# Varying a minibinder against adenylate cyclase from Thermoproteaceae

Target adenylate cyclase: MLEVEAKFRADLSEVRGRLLKLGAVLLEKKTEIDVYYQHPCRDFAETDEALRVRYVDGAAEVTYKGPRLAASAKTRLELSASAEGEVDSILTALGFNKVASIKKTREYYSYRSFTISLDRVEGLGDFVEIEAVASSPDVVKSIEDEIAELAERLGLRERVESTYLELFLQRAR

Starting binder: GEPVEPTEEERALIERLRARGHTDAVMFLEFFAREGEAEELRQLAAMLKRLDGKPFKVRLSSSQ

Computed backbone of the complex, before any changes:
Amino acid sequence: MLEVEAKFRADLSEVRGRLLKLGAVLLEKKTEIDVYYQHPCRDFAETDEALRVRYVDGAAEVTYKGPRLAASAKTRLELSASAEGEVDSILTALGFNKVASIKKTREYYSYRSFTISLDRVEGLGDFVEIEAVASSPDVVKSIEDEIAELAERLGLRERVESTYLELFLQRAR
Amino acid sequence: GEPVEPTEEERALIERLRARGHTDAVMFLEFFAREGEAEELRQLAAMLKRLDGKPFKVRLSSSQ
């Protein structure tokens, strides 16, 4: 399953209004706390890796993200596991250090084949993400074009290439 | 670009990944080979070799 996505800065109440006029359906709203860790011996900023523990309603998910491959598919390896118990203590004992804690409230909408997320990110501001699934790398470009068309209909103009982690680290300087 | 021939080791890895149902990983490796993206093929294969026999996902991602 290939997820193609784009992120934009936006006025959430304006975009929400446009989504509803298009007939989009609110699927859910949740608060996510993403805690990111730095490896004791590898500089993740240089290697383009990430280790995240995501908390939603008390449940934790640990995710490793590998380097973003720069070619036409822009892929990265992801490993995830559900966790019980004290993940932070385990990582701390292994020498990992927290580098970010990013809290956001996210509203998920469905519209046609798209998932649209309206994010209020504490300390970073408001964002919209548009996501669609590509059946193969061959259709990624056409899916990207469809996302751009929907973005125009939603009035989204300020595309953001940075991840929330990258944005957080830039502001935390 | 011109297709890139996977190494003998990479072909064996692809067959093991296919047998274990890692269809997305196989799809990316074969796509990179077909499109002549040698560096991406080598990098992804090297990462997946370390995870041989373990669960994982390969995703297209531009955000965290």

All structures and binding outcomes here were predicted by computation, and none was measured.

## S62I and Q64V

In the starting binder, the first incumbent, strand residue S62 hydrogen-bonded to the backbone of target E5, and terminal Q64 rested on target T163. Together, S62I and Q64V appeared to improve predicted binding, and this candidate became the incumbent.

The pose shifted. I62 nestled against target L2, T75 and V140 and paired its backbone with E3 and E5. V64 met target V4 and E144, with backbone bonds to E5 and R159. Both new residues are nonpolar and beta-branched, which probably suited strand pairing, though neither can be credited alone.

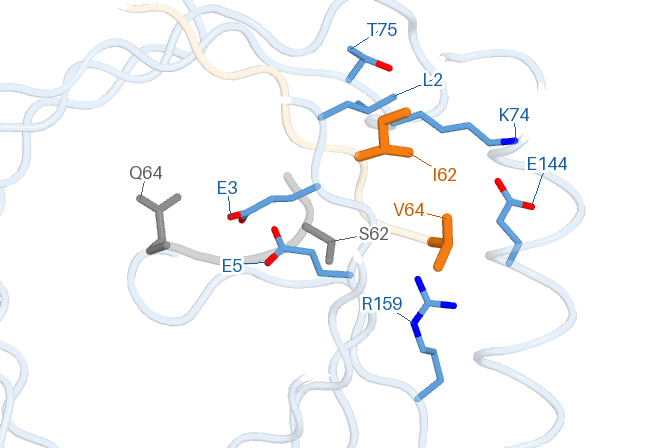
S62I and Q64V, with the old binder laid onto the new pose, showing old side chains in gray, new ones in orange, and target residues including L2, E5, T75 and E144 in blue. The close-ups each come from a single predicted structure, whose polar contacts are dashed; the discussion ignores those that don't recur across predictions.

## S61R

On the binder's strand, S61 hydrogen-bonded to target E78 and paired with the backbone of R76. The binder with S61R roughly matched the incumbent in predicted binding and was set aside.

R61 kept the pairing and formed salt bridges with target E3, E5, E78 and E131. These attractive contacts did not explain the tie.

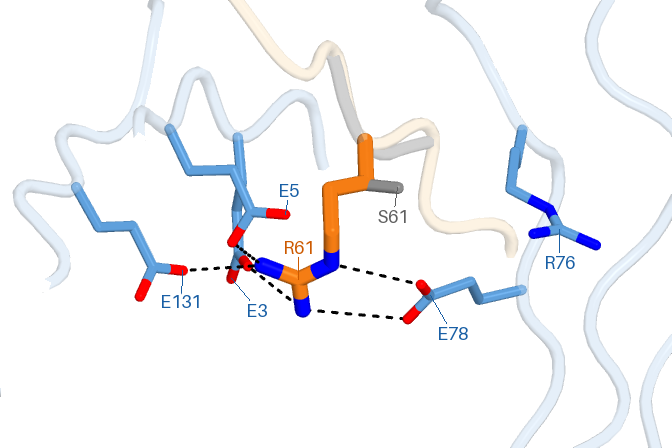
S61R beside target E3, E5, R76, E78 and E131.

## V58E

Earlier in the strand, V58 lay against target L77 and L79. Judged against the incumbent, V58E conferred improved predicted binding and was carried forward.

E58 only grazed the target, while binder F56 gained contact with target L79. That ring may have replaced the valine's packing, but the contacts offered no clear reason for a gain.

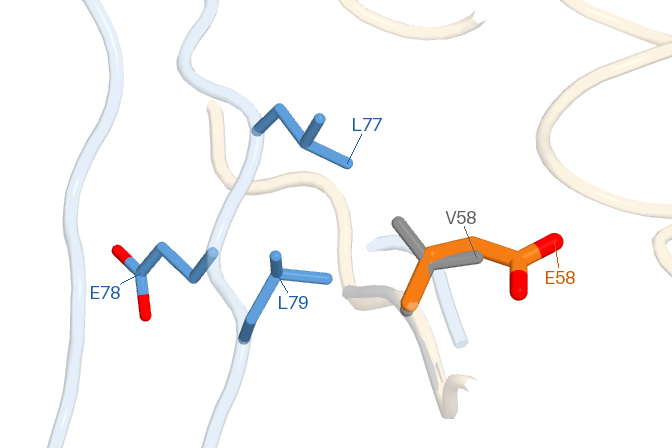
V58E near target L77, E78 and L79.

## D24R

D24, on the binder's second helix, touched target M1 and hydrogen-bonded to its backbone. Comparing D24R with the incumbent gave a near tie in computed binding, so D24 stayed.

R24 still touched M1 without the hydrogen bond, suggesting that neither that bond nor the negative charge mattered much.

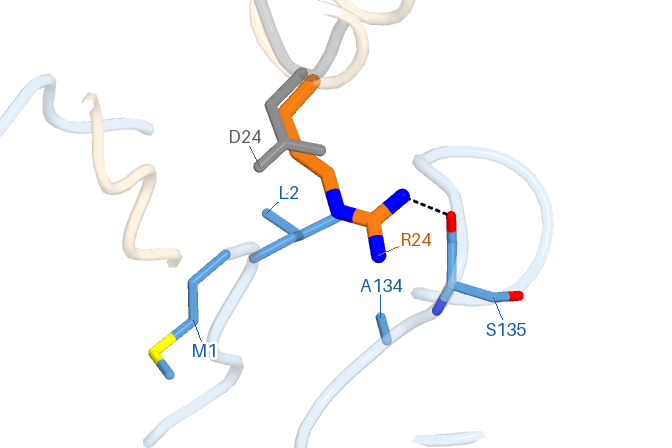
D24R near target M1, L2, A134 and S135.

## L60E

Strand residue L60 paired its backbone with target M1 and E3. With L60E, the binder's predicted hold loosened greatly, and the incumbent remained.

This candidate could not be placed reliably on the target, leaving no contacts to interpret. A charge may have been costly so close to the paired strands.

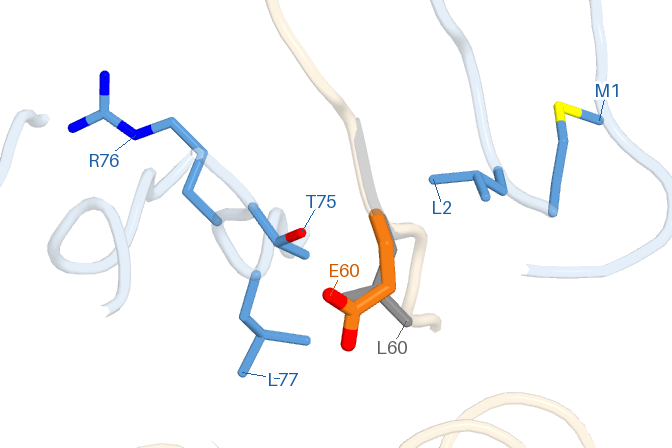
L60E with target M1, L2, T75 and L77.

## M27I

M27, on the second helix, leaned on target S136 and P137. The prediction was that M27I would probably leave binding essentially untouched, and it was not kept.

I27 met the same residues, so either nonpolar side chain seemed adequate for covering the proline.

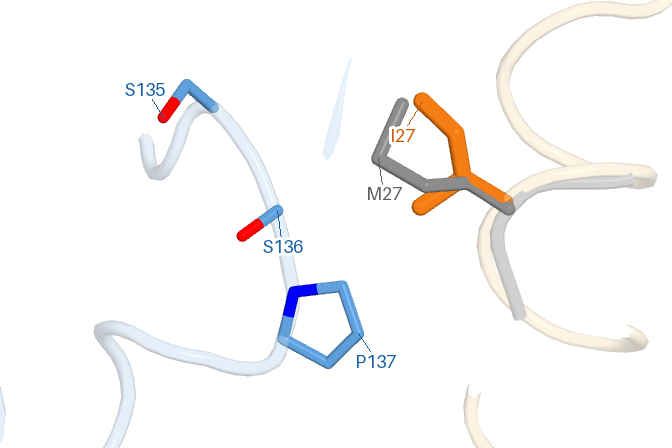
M27I beside target S135, S136 and P137.

## S61R on the V58E background

Binder S61 still bonded to target E78 and the backbone of R76. Tried again, S61R appeared to improve predicted binding and joined the incumbent.

R61 again bridged target E3, E5, E78 and E131, and binder S63 gained a hydrogen bond to E5. Binder E58 also paired with the backbone of target M1, and binder E35 no longer crowded the like-charged target D138, although binder R59 lost its bridge to target E78. Arginine plausibly suited this acidic patch, but its benefit seemed to depend on context, since only V58E separated the two attempts.

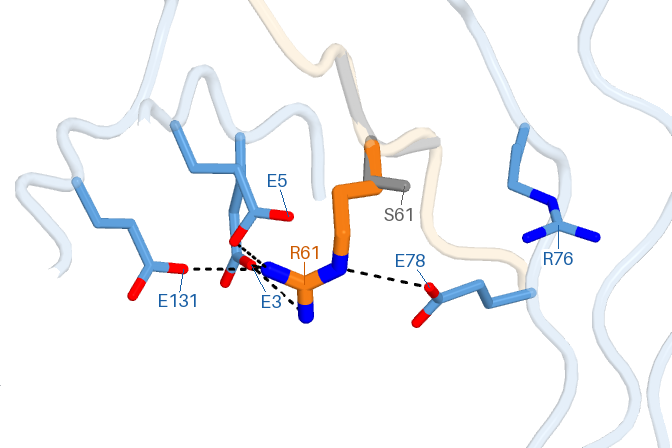
S61R among target E3, E5, R76, E78 and E131.

## M47Y and K57Y

M47, on the third helix, contacted target P67, while loop residue K57 skimmed target E78 and L79. The binder with M47Y and K57Y was predicted to underperform the incumbent by a wide margin and was dropped.

Y47 still met P67, and Y57 remained peripheral. Ring bulk or the lost positive charge might have hurt, but the contacts neither explained the drop nor singled out a mutation.

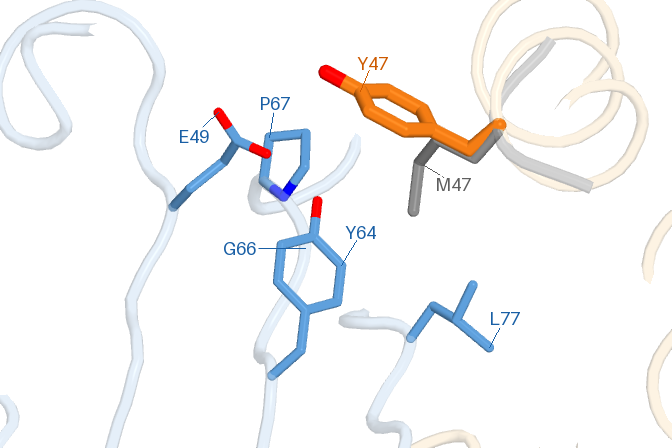
M47Y near target Y64, G66, P67 and L77.

## S63E

Late in the strand, S63 hydrogen-bonded to target E5 and paired with the backbone of K74. Relative to the incumbent, S63E conferred diminished binding in the model and was discarded.

The pairing survived, but E63 placed its negative charge beside target E5, probably turning a compatible contact into repulsion.

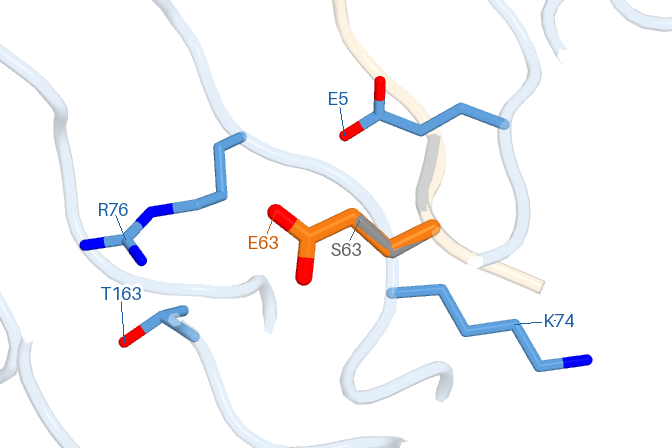
S63E near target E5, K74, R76 and T163.

## R59G

Strand residue R59 formed a salt bridge with target E3 and paired with the backbone of E78. Between R59G and the incumbent, the predicted advantage went heavily to the incumbent, which stayed.

G59 paired with target S80 instead, and binder E58 lost its backbone bond to target M1. Glycine's flexibility may have let the strand slip out of alignment.

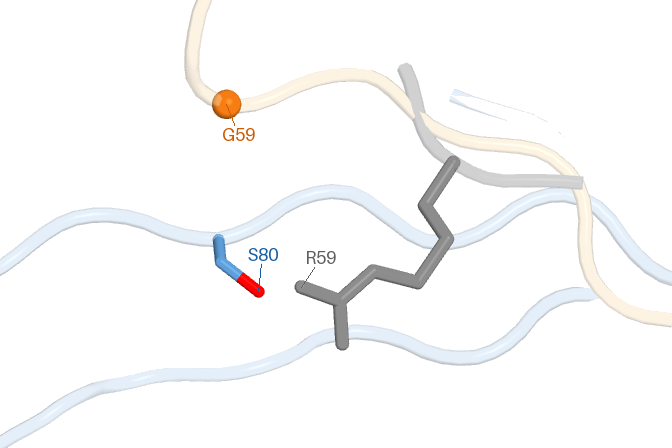
R59G near target S80, with the old binder laid onto the new pose.

## F28W and S63E

F28, on the second helix, sat against target L2, T75 and P137, and S63 bonded to target E5 and K74. With F28W and S63E, the modelled hold loosened, and neither was retained.

W28 lost contact with T75, which binder L60 now reached, and E63 again faced the charge of E5. Because S63E had already fared worse alone, the tryptophan's own effect remained uncertain.

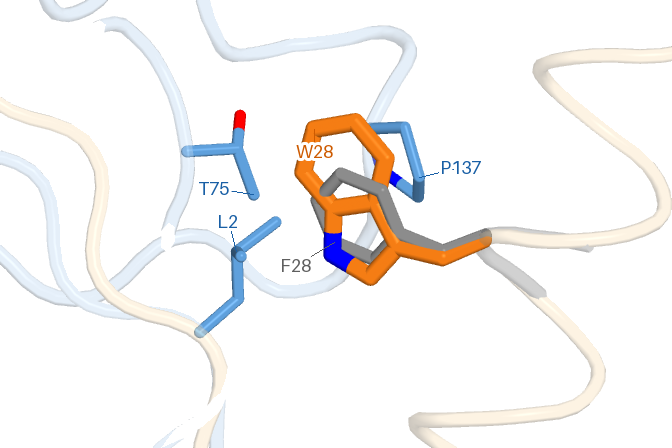
F28W beside target L2, T75 and P137.

## E40A and R59T

E40, on the third helix, lay along target loop residues L69 to A71 and bonded to the backbone of A71. R59 still engaged target E3 and E78. Making E40A and R59T together was predicted to improve binding, and both entered the incumbent.

A40 only brushed the loop. T59 gave up the salt bridge but touched E3 and kept the backbone pairing with E78. Since threonine favors strands and glycine does not, backbone shape may have mattered more here than charge, though neither mutation was tested alone.

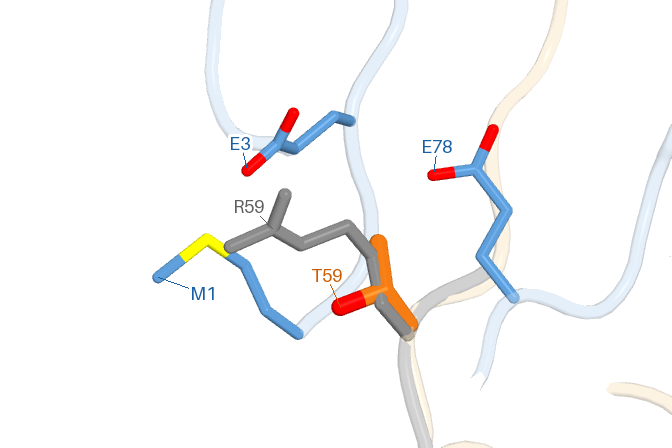
R59T beside target M1, E3 and E78.

## E39Q and L60V

E39, on the third helix, scarcely reached target A70, while the side chain of L60 rested on target T75 and L77. E39Q with L60V appeared to impair predicted binding, so the incumbent stood.

Q39 had no lasting target contact. V60 kept its backbone bonds but touched target L2 instead of T75 and L77. Valine was perhaps too short, although E39Q could have contributed.

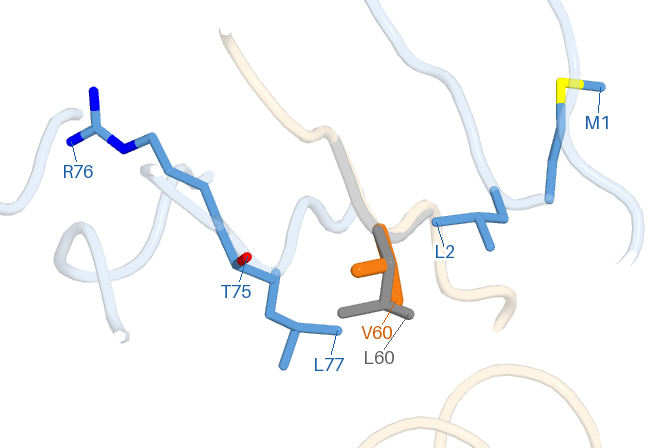
L60V with target M1, L2, T75 and L77.

## R61Y

Binder R61 reached from the strand to target E3, E5, E78 and E131. The binder with R61Y underperformed the incumbent in computed binding and was set aside.

Y61 hydrogen-bonded to E3, touched E78 and preserved the backbone pairing. A neutral ring probably could not replace arginine's attraction to the whole acidic cluster.

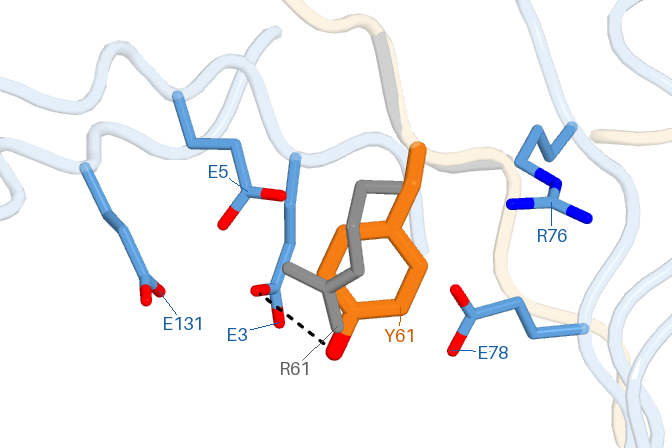
R61Y among target E3, E5, R76, E78 and E131.

## L60N

L60 combined backbone bonds to target M1 and E3 with packing against T75 and L77. Judged against the incumbent, L60N conferred sharply diminished predicted binding and was rejected.

N60 made only glancing contact with target E78 and L79, and binder E58, T59 and R61 all lost backbone bonds to the target. As with glutamate, a polar side chain seemed unable to anchor the strand.

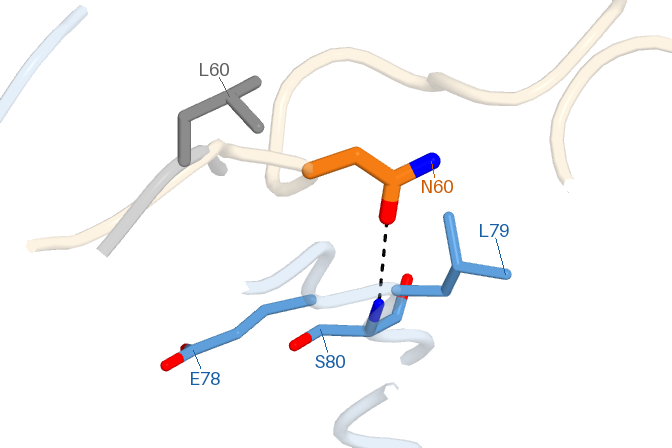
L60N near target E78, L79 and S80, with the old binder laid onto the new pose.

## M27F and L60W

Helical M27 covered target S136 and P137, and strand residue L60 covered target T75 and L77. Setting M27F and L60W against the incumbent gave the predicted advantage to the incumbent, which was retained.

W60 kept leucine's contacts and added target L2, while F27 touched only P137. Binder D24 lost target M1, and binder R34 lost its salt bridge to target D138. Either larger ring might have nudged the second helix away.

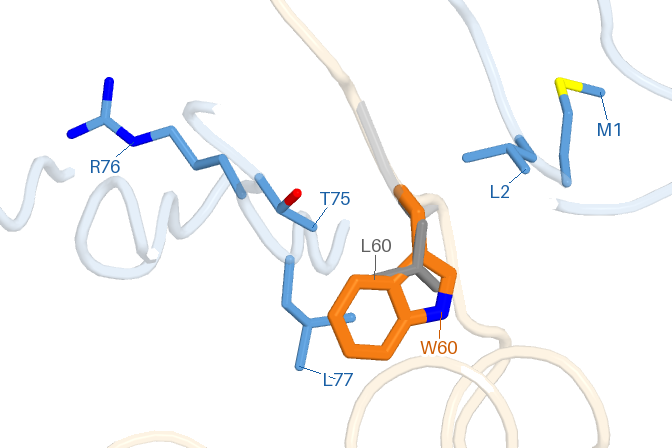
L60W with target M1, L2, T75 and L77.

## The final design and what the target favors

The best design carried E40A, V58E, R59T, S61R, S62I and Q64V. It had a confidently modelled interface and was predicted to bind far better than the start.

Final binder: GEPVEPTEEERALIERLRARGHTDAVMFLEFFAREGEAEALRQLAAMLKRLDGKPFKETLRISV

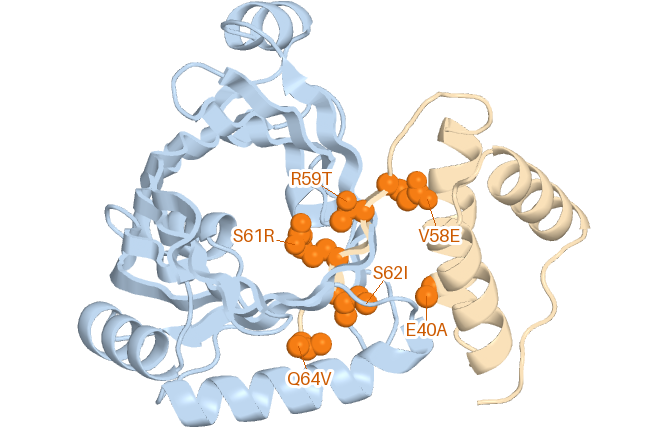
The final complex, with the target in pale blue, the binder in pale orange, and side chains that differ from the start as orange spheres.

The predictions favored a binder whose residues 58 to 64 paired their backbone with the target's M1 to E5 and K74 to E78 segments. Within that stretch they preferred leucine at 60 against target T75 and L77, and arginine at 61 facing the target's glutamates, with glutamate at 58 in place. Beta-branched T59, I62 and V64 also fitted, though each arrived in a double mutation.

Around the strand, nonpolar binder residues M27, F28 and F31 covered target P137, while F32, M47, L51 and F56 met the target's L69, P67, L77 and L79. Binder position 24 tolerated arginine, and 27 tolerated isoleucine.

The predictions argued most strongly against polar or acidic residues at 60, glycine at 59, and tyrosines together at 47 and 57. They also disfavored glutamate at 63, tyrosine in place of arginine at 61 and, less certainly, smaller or larger nonpolar residues at 60.